# Editing a nanobody against a Roadblock/LAMTOR2 protein

The target is a Roadblock/LAMTOR2 domain-containing protein from Desulfuromonas.

Target sequence: MARVTDFITALSALSGVDGYVLAQSNGQILSHNLTDAVSYLPWAKTLIQRCTLLSAGLNNDPFRGVSFQSAGRFIHLFPIRQYHLVVLQPGGSTNPQLFQHIEALIQETVERG

Starting nanobody, numbered sequentially along the chain: QVQLQESGGGLVQAGGSLRLSCAASRSISTPILTNWYRQPPGMQRELVATITGRGKIVYADSVKGRFTISRDRARNTVYLQMNSLKPEDTGVYYCNAIYGSGYGEGAKQYWGQGTQVTVSS

Here is the predicted structure of the unmutated complex.
């Protein structure tokens, strides 16, 4: 619980985070700032599941996340242990490295070295 | 309560170098993130560099290879070494630090007051 709060505080400080949903893989939402948060969950779950299976067939790197552009904005998806993170980023954002910042944050707060 | 103090800004010719410092007033813990932002004249603030508590670093593409972020834990200070400066690097540079929860307080975000960097052509 405290680490989730730490993560969300740091995530919200990054330039380019317009919205987010943090949920368990079963769809139970832990935190969000979107009015339509639930609508992102089924396809985010499917994409994360499919990308995880694809990565298991490849050598070296586990699946860490994926970004794509939809309707003039970027959507970033990350598996974090038993959780799924969705982050919305406006098009034309001043932080083109947001995906990398979120990866670094996940490593700092969730994945201990 | 943590206060962040930036220093090291100034006027420099293109091609020159400056080192910015962001000193924290207390030695509570290592922040989850320390960020350097900059705000060019008349523009929105942009994220320039990040260092995590364990030393993972991310740079904006526009500064990769020219800027280096680093930390001195003993001094509670994060540095931004800026080499090969360009007029486009002109702006107010702010440090921003996010501390995790501890001692009965939730996670906290802090900003410095900013230091001006001006690069003349």
């Amino acid at each position: 619980m405290a680490r989730v709060t730490d993560f969300i505080t740091a995530l919200s400080a990054l330039s380019g985070v317009d919205g987010y949903v943090l949920a368990q893989s079963n769809g139970q939402i832990l935190s969000h700032n979107l009015t339509d948060a639930v609508s992102y969950l089924p396809w985010a779950k499917t994409l994360i599941q499919r990308c995880t299976l694809l990565s298991a067939g490849l050598n070296n790197d586990p699946f860490r996340g994926v970004s794509f552009q939809s309707a003039g904005r970027f959507i970033h998806l990350f598996p974090i242990r038993q959780y799924h993170l969705v982050v919305l980023q406006p098009g034309g954002s001043t932080n083109p490295q947001l995906f990398q910042h979120i990866e670094a944050l996940i490593q700092e707060t969730v994945e201990r070295g | 309560q943590v206060q962040l103090q930036e220093s090291g800004g100034g006027l420099v010719q293109a091609g020159g170098s400056l080192r910015l410092s962001c000193a924290a007033s207390r030695s509570i813990s290592t922040p989850i993130l320390t960020n350097w932002y900059r705000q060019p004249p008349g523009m929105q603030r942009e994220l320039v560099a990040t260092i995590t508590g364990r030393g993972k670093i991310v740079y904006a593409d526009s500064v990769k290879g020219r800027f280096t972020i680093s930390r001195d834990r003993a001094r509670n200070t994060v540095y931004l070494q800026m080499n090969s400066l360009k007029p486009e690097d002109t702006g107010v540079y702010y440090c921003n630090a996010i501390y995790g929860s501890g001692y009965g307080e939730g996670a906290k975000q802090y900003w410095g007051q900013g230091t001006q960097v001006t690069v003349s052509s």

All structures and binding effects here are computed rather than measured.

## 1. Gly100Pro

In the model, does Gly100Pro in the nanobody's CDR3 tighten or loosen the complex? It tightens it, becoming the running best. Glycine only grazes target Asp6, and proline adds just a brush with target Arg112. Contacts explain little, though proline may stiffen the loop.

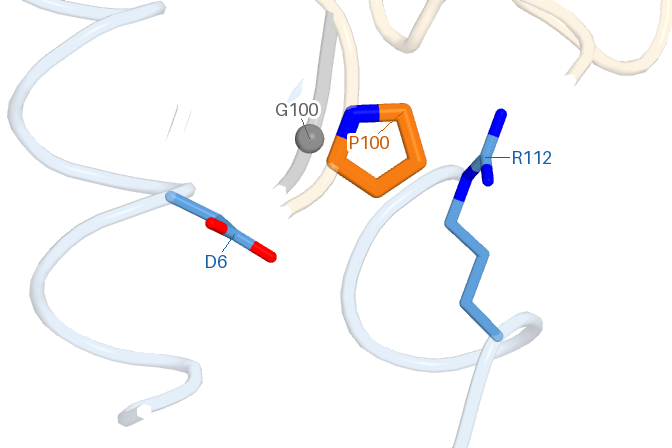
Gly100Pro near target Asp6 and Arg112, with the old side chain gray, the new orange and target residues blue. Here and below, any dashes link polar atoms that lie close in one sampled model; the text follows the consensus of the predictions, so the two can differ.

## 2. Ile98Phe and Pro100Gly

How would you rate Ile98Phe with Pro100Gly, both in CDR3? Harmful to predicted binding, so neither stays. Isoleucine packs against target Thr9, Ala10 and Ala13, whereas phenylalanine misses Thr9. Binder Leu33 also loses target Ala10 and Leu14. The ring may fit this helix poorly, but removing proline could contribute.

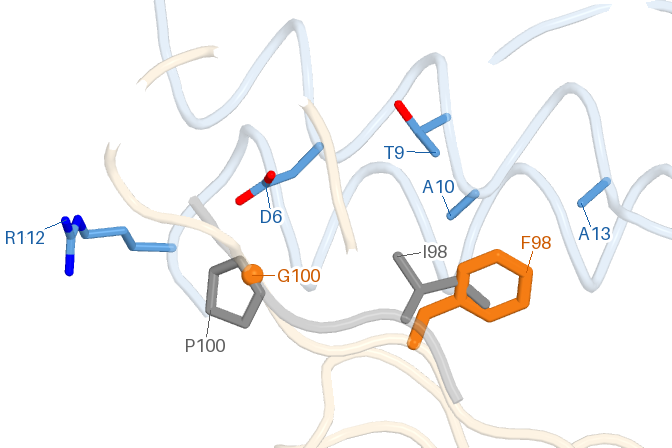
Ile98Phe and Pro100Gly with target Asp6, Thr9, Ala10, Ala13 and Arg112.

## 3. Gly53Pro and Ser101Pro

What's the verdict on Gly53Pro in CDR2 with Ser101Pro in CDR3? Very unfavourable in prediction, and the mutant is dropped. The original backbones hydrogen-bond to target Glu108 and Asp6 respectively, and serine's side chain also bonds to Asp6. Proline lacks a backbone NH, which may explain why no reliable complex emerges.

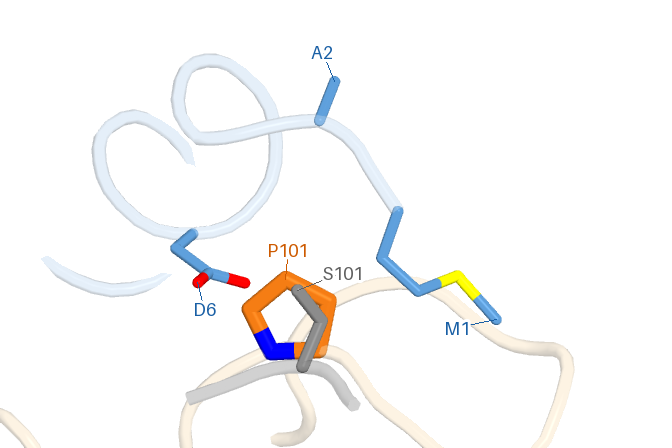
Ser101Pro, laid onto the earlier pose, near target Met1, Ala2 and Asp6.

## 4. Lys56Asp and Ile98Thr

If you tried Lys56Asp in CDR2 with Ile98Thr, what would you anticipate? Predicted binding improves, and both edits carry forward. Aspartate gives up lysine's hydrogen bond to target Gln107. Threonine keeps target Thr9 and Ala10 but releases Ala13, while binder Asn35 and Gln109 gain hydrogen bonds to the target's Ala13 backbone and Ser12 respectively. The smaller residue may let its neighbours settle closer, though neither edit is tested alone.

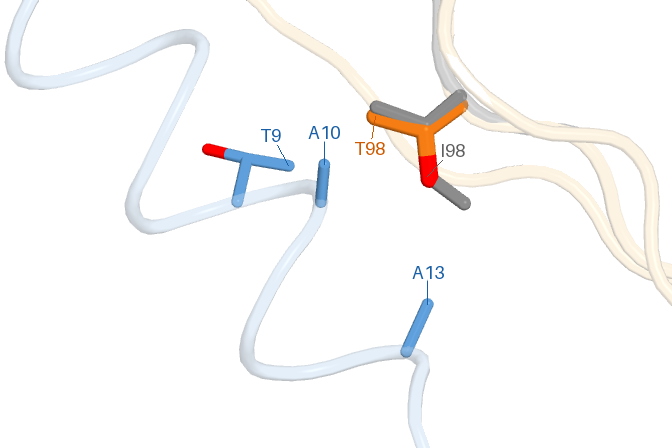
Ile98Thr beside target Thr9, Ala10 and Ala13.

## 5. Val58Thr

Does Val58Thr in CDR2 tighten or loosen the modelled complex? It loosens it greatly, so valine stays. Valine packs against target Gln100 and His101, while the mutant has no dependable placement. Threonine is similar in shape but trades a methyl for a hydroxyl, suggesting that this spot needs a nonpolar surface.

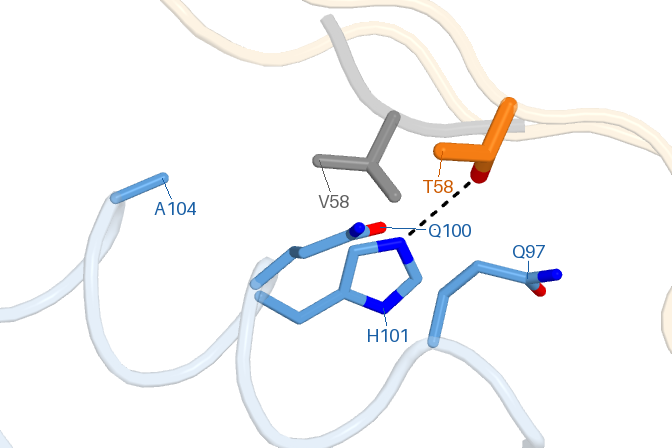
Val58Thr with target Gln97, Gln100, His101 and Ala104.

## 6. Thr52Ile and Ser101Asp

How does Thr52Ile in CDR2 with Ser101Asp rate? Very harmful, most likely, and the running best stands. Thr52 rests against target Ala104 and Glu108, and Ser101 bonds to target Asp6; the mutant yields no convincing complex. Aspartate could repel Asp6, or isoleucine could crowd the helix.

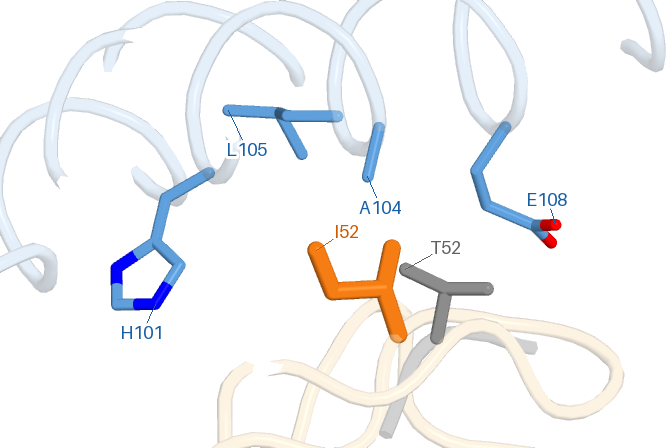
Thr52Ile with target His101, Ala104, Leu105 and Glu108.

## 7. Pro100Val

What's the verdict on Pro100Val? Unfavourable, with far weaker predicted binding, so proline remains. It only skims target Asp6 and Arg112, yet with valine the model cannot place the binder confidently. Such slight contacts don't explain this; a branched side chain may disturb the loop's shape.

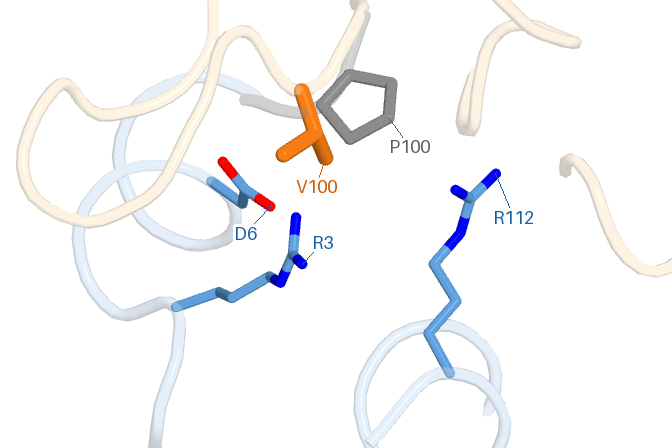
Pro100Val, laid onto the earlier pose, near target Arg3, Asp6 and Arg112.

## 8. Thr30Asn

What would you expect from Thr30Asn in CDR1? A steep decline in predicted binding, and the edit is discarded. Thr30 hydrogen-bonds to target Arg112 through its backbone, which asparagine could also do, yet no reliable pose results. Perhaps threonine helps hold that backbone in position.

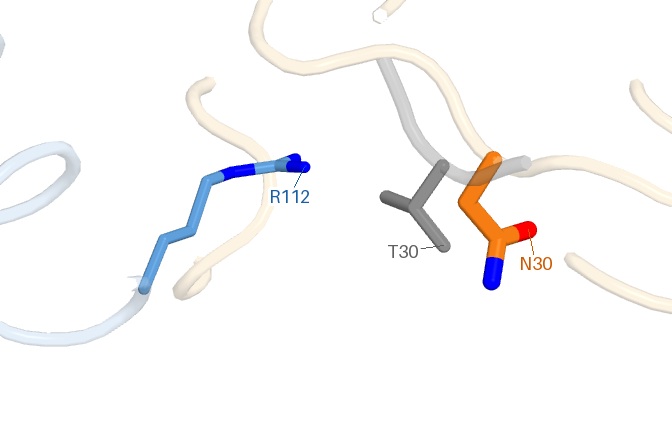
Thr30Asn, laid onto the earlier pose, beside target Arg112.

## 9. Ile32Glu and Gly53Arg

Does Ile32Glu in CDR1 with Gly53Arg tighten or loosen the computed complex? It loosens it sharply, and neither is kept. Ile32 packs against target Asp6 and Ala10, and Gly53 here lightly touches target Glu108 and Arg112. The mutant finds no trustworthy arrangement. Glutamate brings like charge toward Asp6, and arginine may lack room; either could be responsible.

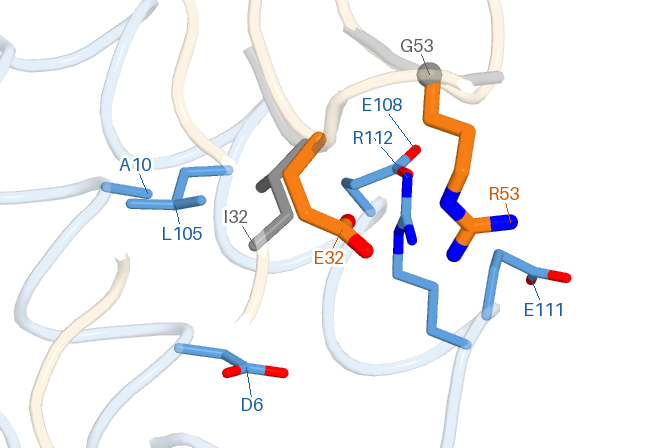
Ile32Glu and Gly53Arg, laid onto the earlier pose, with target Asp6, Ala10, Glu108 and Arg112.

## 10. Thr98Ile and Pro100Gly

How would you rate Thr98Ile with Pro100Gly? Very harmful in the model, so both reversions are rejected. Isoleucine regains target Ala13, but CDR1 suffers: binder Thr30 and Pro31 lose their backbone hydrogen bonds to target Arg112, and Ile32 leaves target Ala10. These CDR3 positions seem to influence how the neighbouring loop sits.

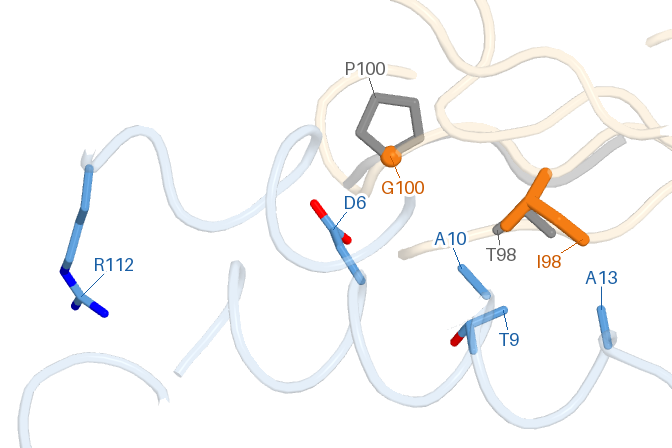
Thr98Ile and Pro100Gly with target Asp6, Thr9, Ala10, Ala13 and Arg112.

## 11. Thr98Tyr and Ala107Asn

What's the verdict on Thr98Tyr with Ala107Asn, both in CDR3? Strongly unfavourable for predicted binding, and the mutant is set aside. Thr98 lies against target Thr9 and Ala10, and Ala107 against target Asp6 and Thr9. With both enlarged, no credible complex forms, plausibly because space along this helix is tight.

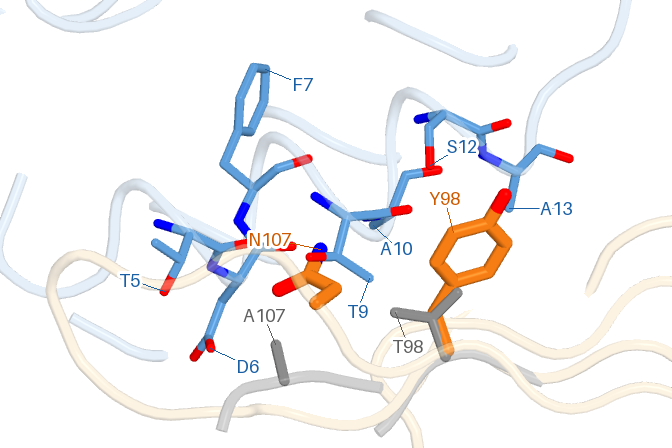
Thr98Tyr and Ala107Asn, laid onto the earlier pose, with target Asp6, Thr9, Ala10 and Ala13.

## 12. Asp56Arg and Lys108Arg

If you tried Asp56Arg with Lys108Arg in CDR3, what would you anticipate? An improvement in predicted binding, making this the running best. Asp56 hardly reaches target Ala104 and Gln107, whereas arginine packs against both and forms a salt bridge with target Glu111. Binder position 108 only brushes target Thr9 either way. Arg56, with its reach and complementary charge, is the likelier cause, although the edits come together.

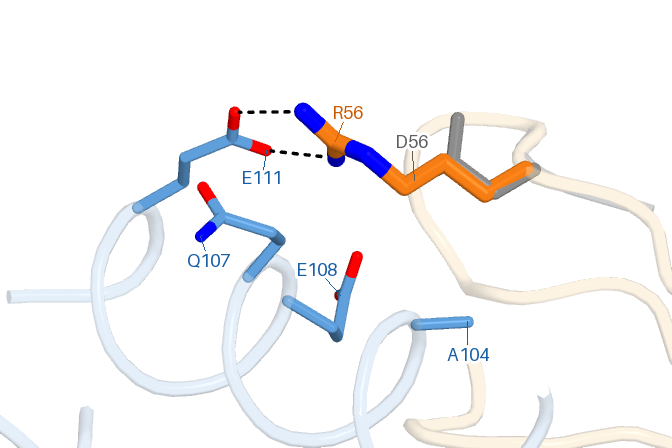
Asp56Arg with target Ala104, Gln107, Glu108 and Glu111.

## 13. Leu33Phe and Thr52Trp

Does Leu33Phe in CDR1 with Thr52Trp tighten or loosen the modelled complex? It loosens it considerably, so neither carries forward. Leucine contacts target Ala10, Leu14 and Leu105; phenylalanine keeps only Leu14. Tryptophan adds target Leu14, His101 and Leu105 to threonine's contacts, but the binder shifts and CDR1 loses its bonds to target Arg112. The added bulk apparently displaces a better fit.

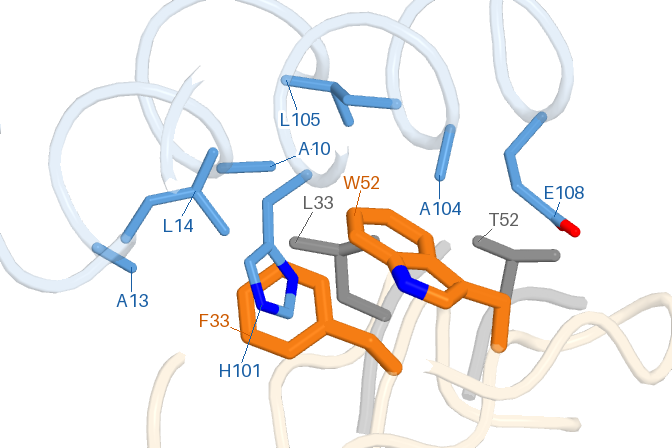
Thr52Trp and Leu33Phe with target Ala10, Leu14, His101, Ala104, Leu105 and Glu108.

## 14. Pro100Gly

How does Pro100Gly rate on its own? Neutral for binding, most likely, and proline is retained. Glycine still grazes target Asp6 and gives up only the faint touch on target Arg112. Proline's early advantage evidently depends on context. This hints that Thr98Ile drives the loss in mutant 10, though that background differs.

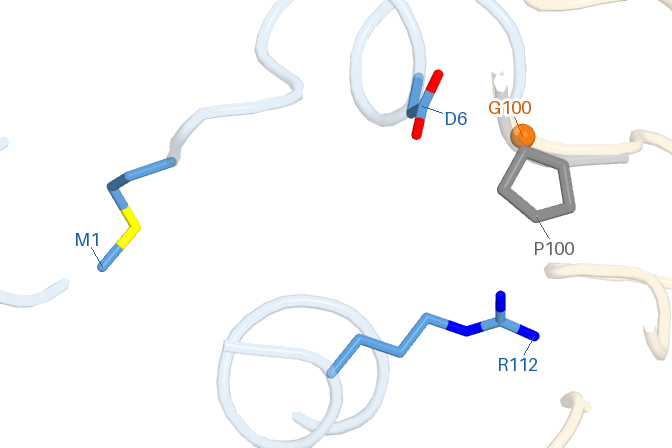
Pro100Gly near target Met1, Asp6 and Arg112.

## 15. Arg108Gln

What's the verdict on Arg108Gln? Neutral: predicted binding is about the same, and arginine stays. Arginine scarcely meets target Thr9, and glutamine has no steady target contact. The charge seems dispensable, which supports Arg56 as the source of the gain in mutant 12.

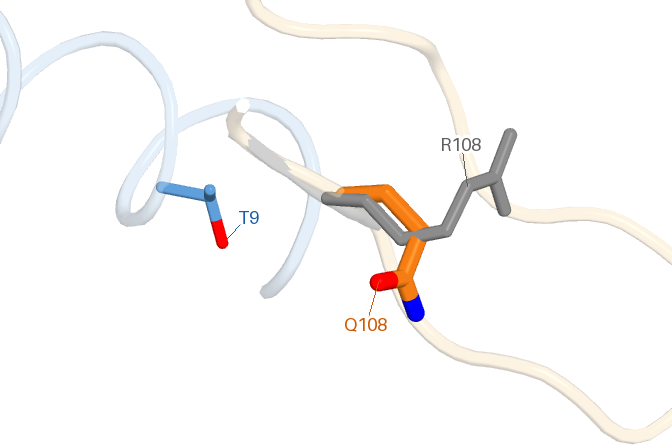
Arg108Gln near target Thr9.

## 16. Val58Ile

What would you expect from Val58Ile? A decline in predicted binding, so valine remains. Isoleucine keeps target Gln100 and His101 and adds Gln97, and binder Arg54 and Arg56 gain hydrogen bonds to target Gln107. However, binder Thr52 leaves target Ala104, and CDR1's bonds to target Arg112 disappear. Even one extra carbon may tilt the binder.

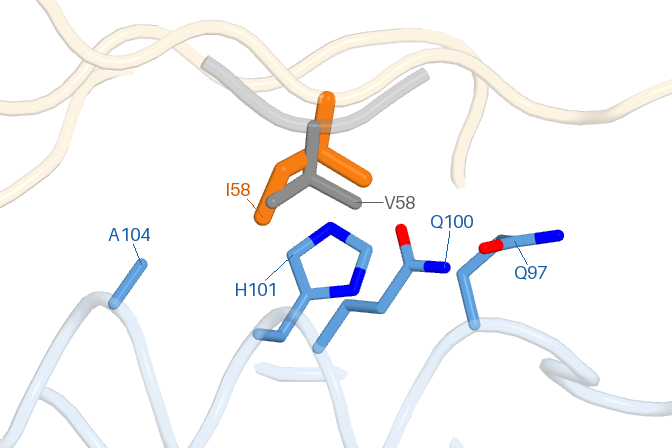
Val58Ile with target Gln97, Gln100, His101 and Ala104.

## 17. Arg108Ser

In the model, does Arg108Ser tighten or loosen the complex? Neither, and the running best is unchanged. Serine, like arginine, just skims target Thr9, and binder Ala107's new contact with target Thr5 brings no clear benefit. Binder position 108 appears peripheral.

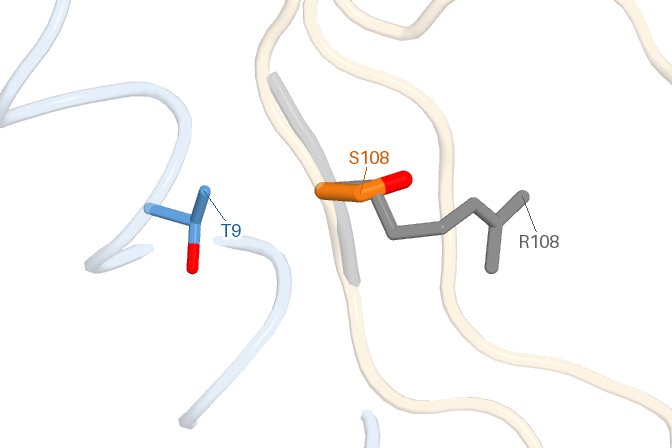
Arg108Ser near target Thr9.

## What the predictions favour

The best design is mutant 12, carrying Lys56Arg, Ile98Thr, Gly100Pro and Lys108Arg relative to the start. Its predicted binding is far better, with a confidently modelled interface.

Final sequence: QVQLQESGGGLVQAGGSLRLSCAASRSISTPILTNWYRQPPGMQRELVATITGRGRIVYADSVKGRFTISRDRARNTVYLQMNSLKPEDTGVYYCNATYPSGYGEGARQYWGQGTQVTVSS

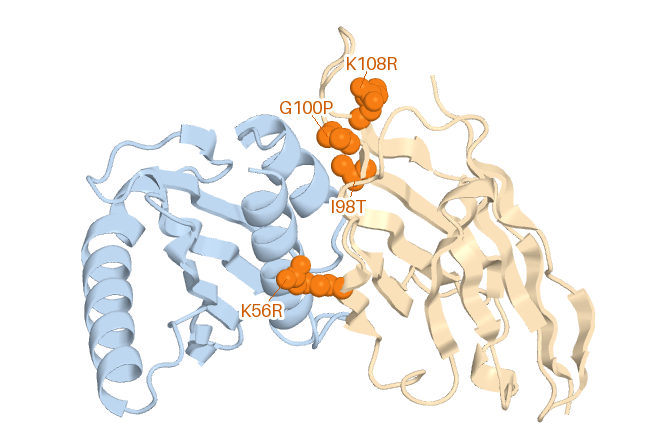
The final complex, with the target pale blue, the binder pale orange and side chains that differ from the start as orange spheres.

Along the target helix from Asp6 to Ala13, the predictions favour compact binder residues: Thr98 and Ala107 for packing, and Ser101 for hydrogen bonds to target Asp6. Aliphatic Ile32 and Leu33 cover target Ala10, with Leu33 reaching target Leu14 and Leu105. Binder Asn35, Tyr37 and Gln109 supply hydrogen bonds around target Ser12, Ala13 and Ser15.

Along the helix from target Gln100 to Arg112, they favour small, nonpolar Val58 against target His101, modest Thr52 against target Ala104, and positive Arg54 and Arg56 paired with target Glu111. Backbone bonds matter too, from binder Gly53 and Arg54 to target Glu108 and from binder Thr30 and Pro31 to target Arg112.

Binder position 108 is tolerant, and position 100 accepts proline or glycine but not valine. The predictions disfavour Asn30 and either Thr58 or Ile58. Judging from paired edits, they also argue against aromatic bulk at binder positions 33, 52 and 98, acids facing target Asp6, and prolines where the backbone makes hydrogen bonds.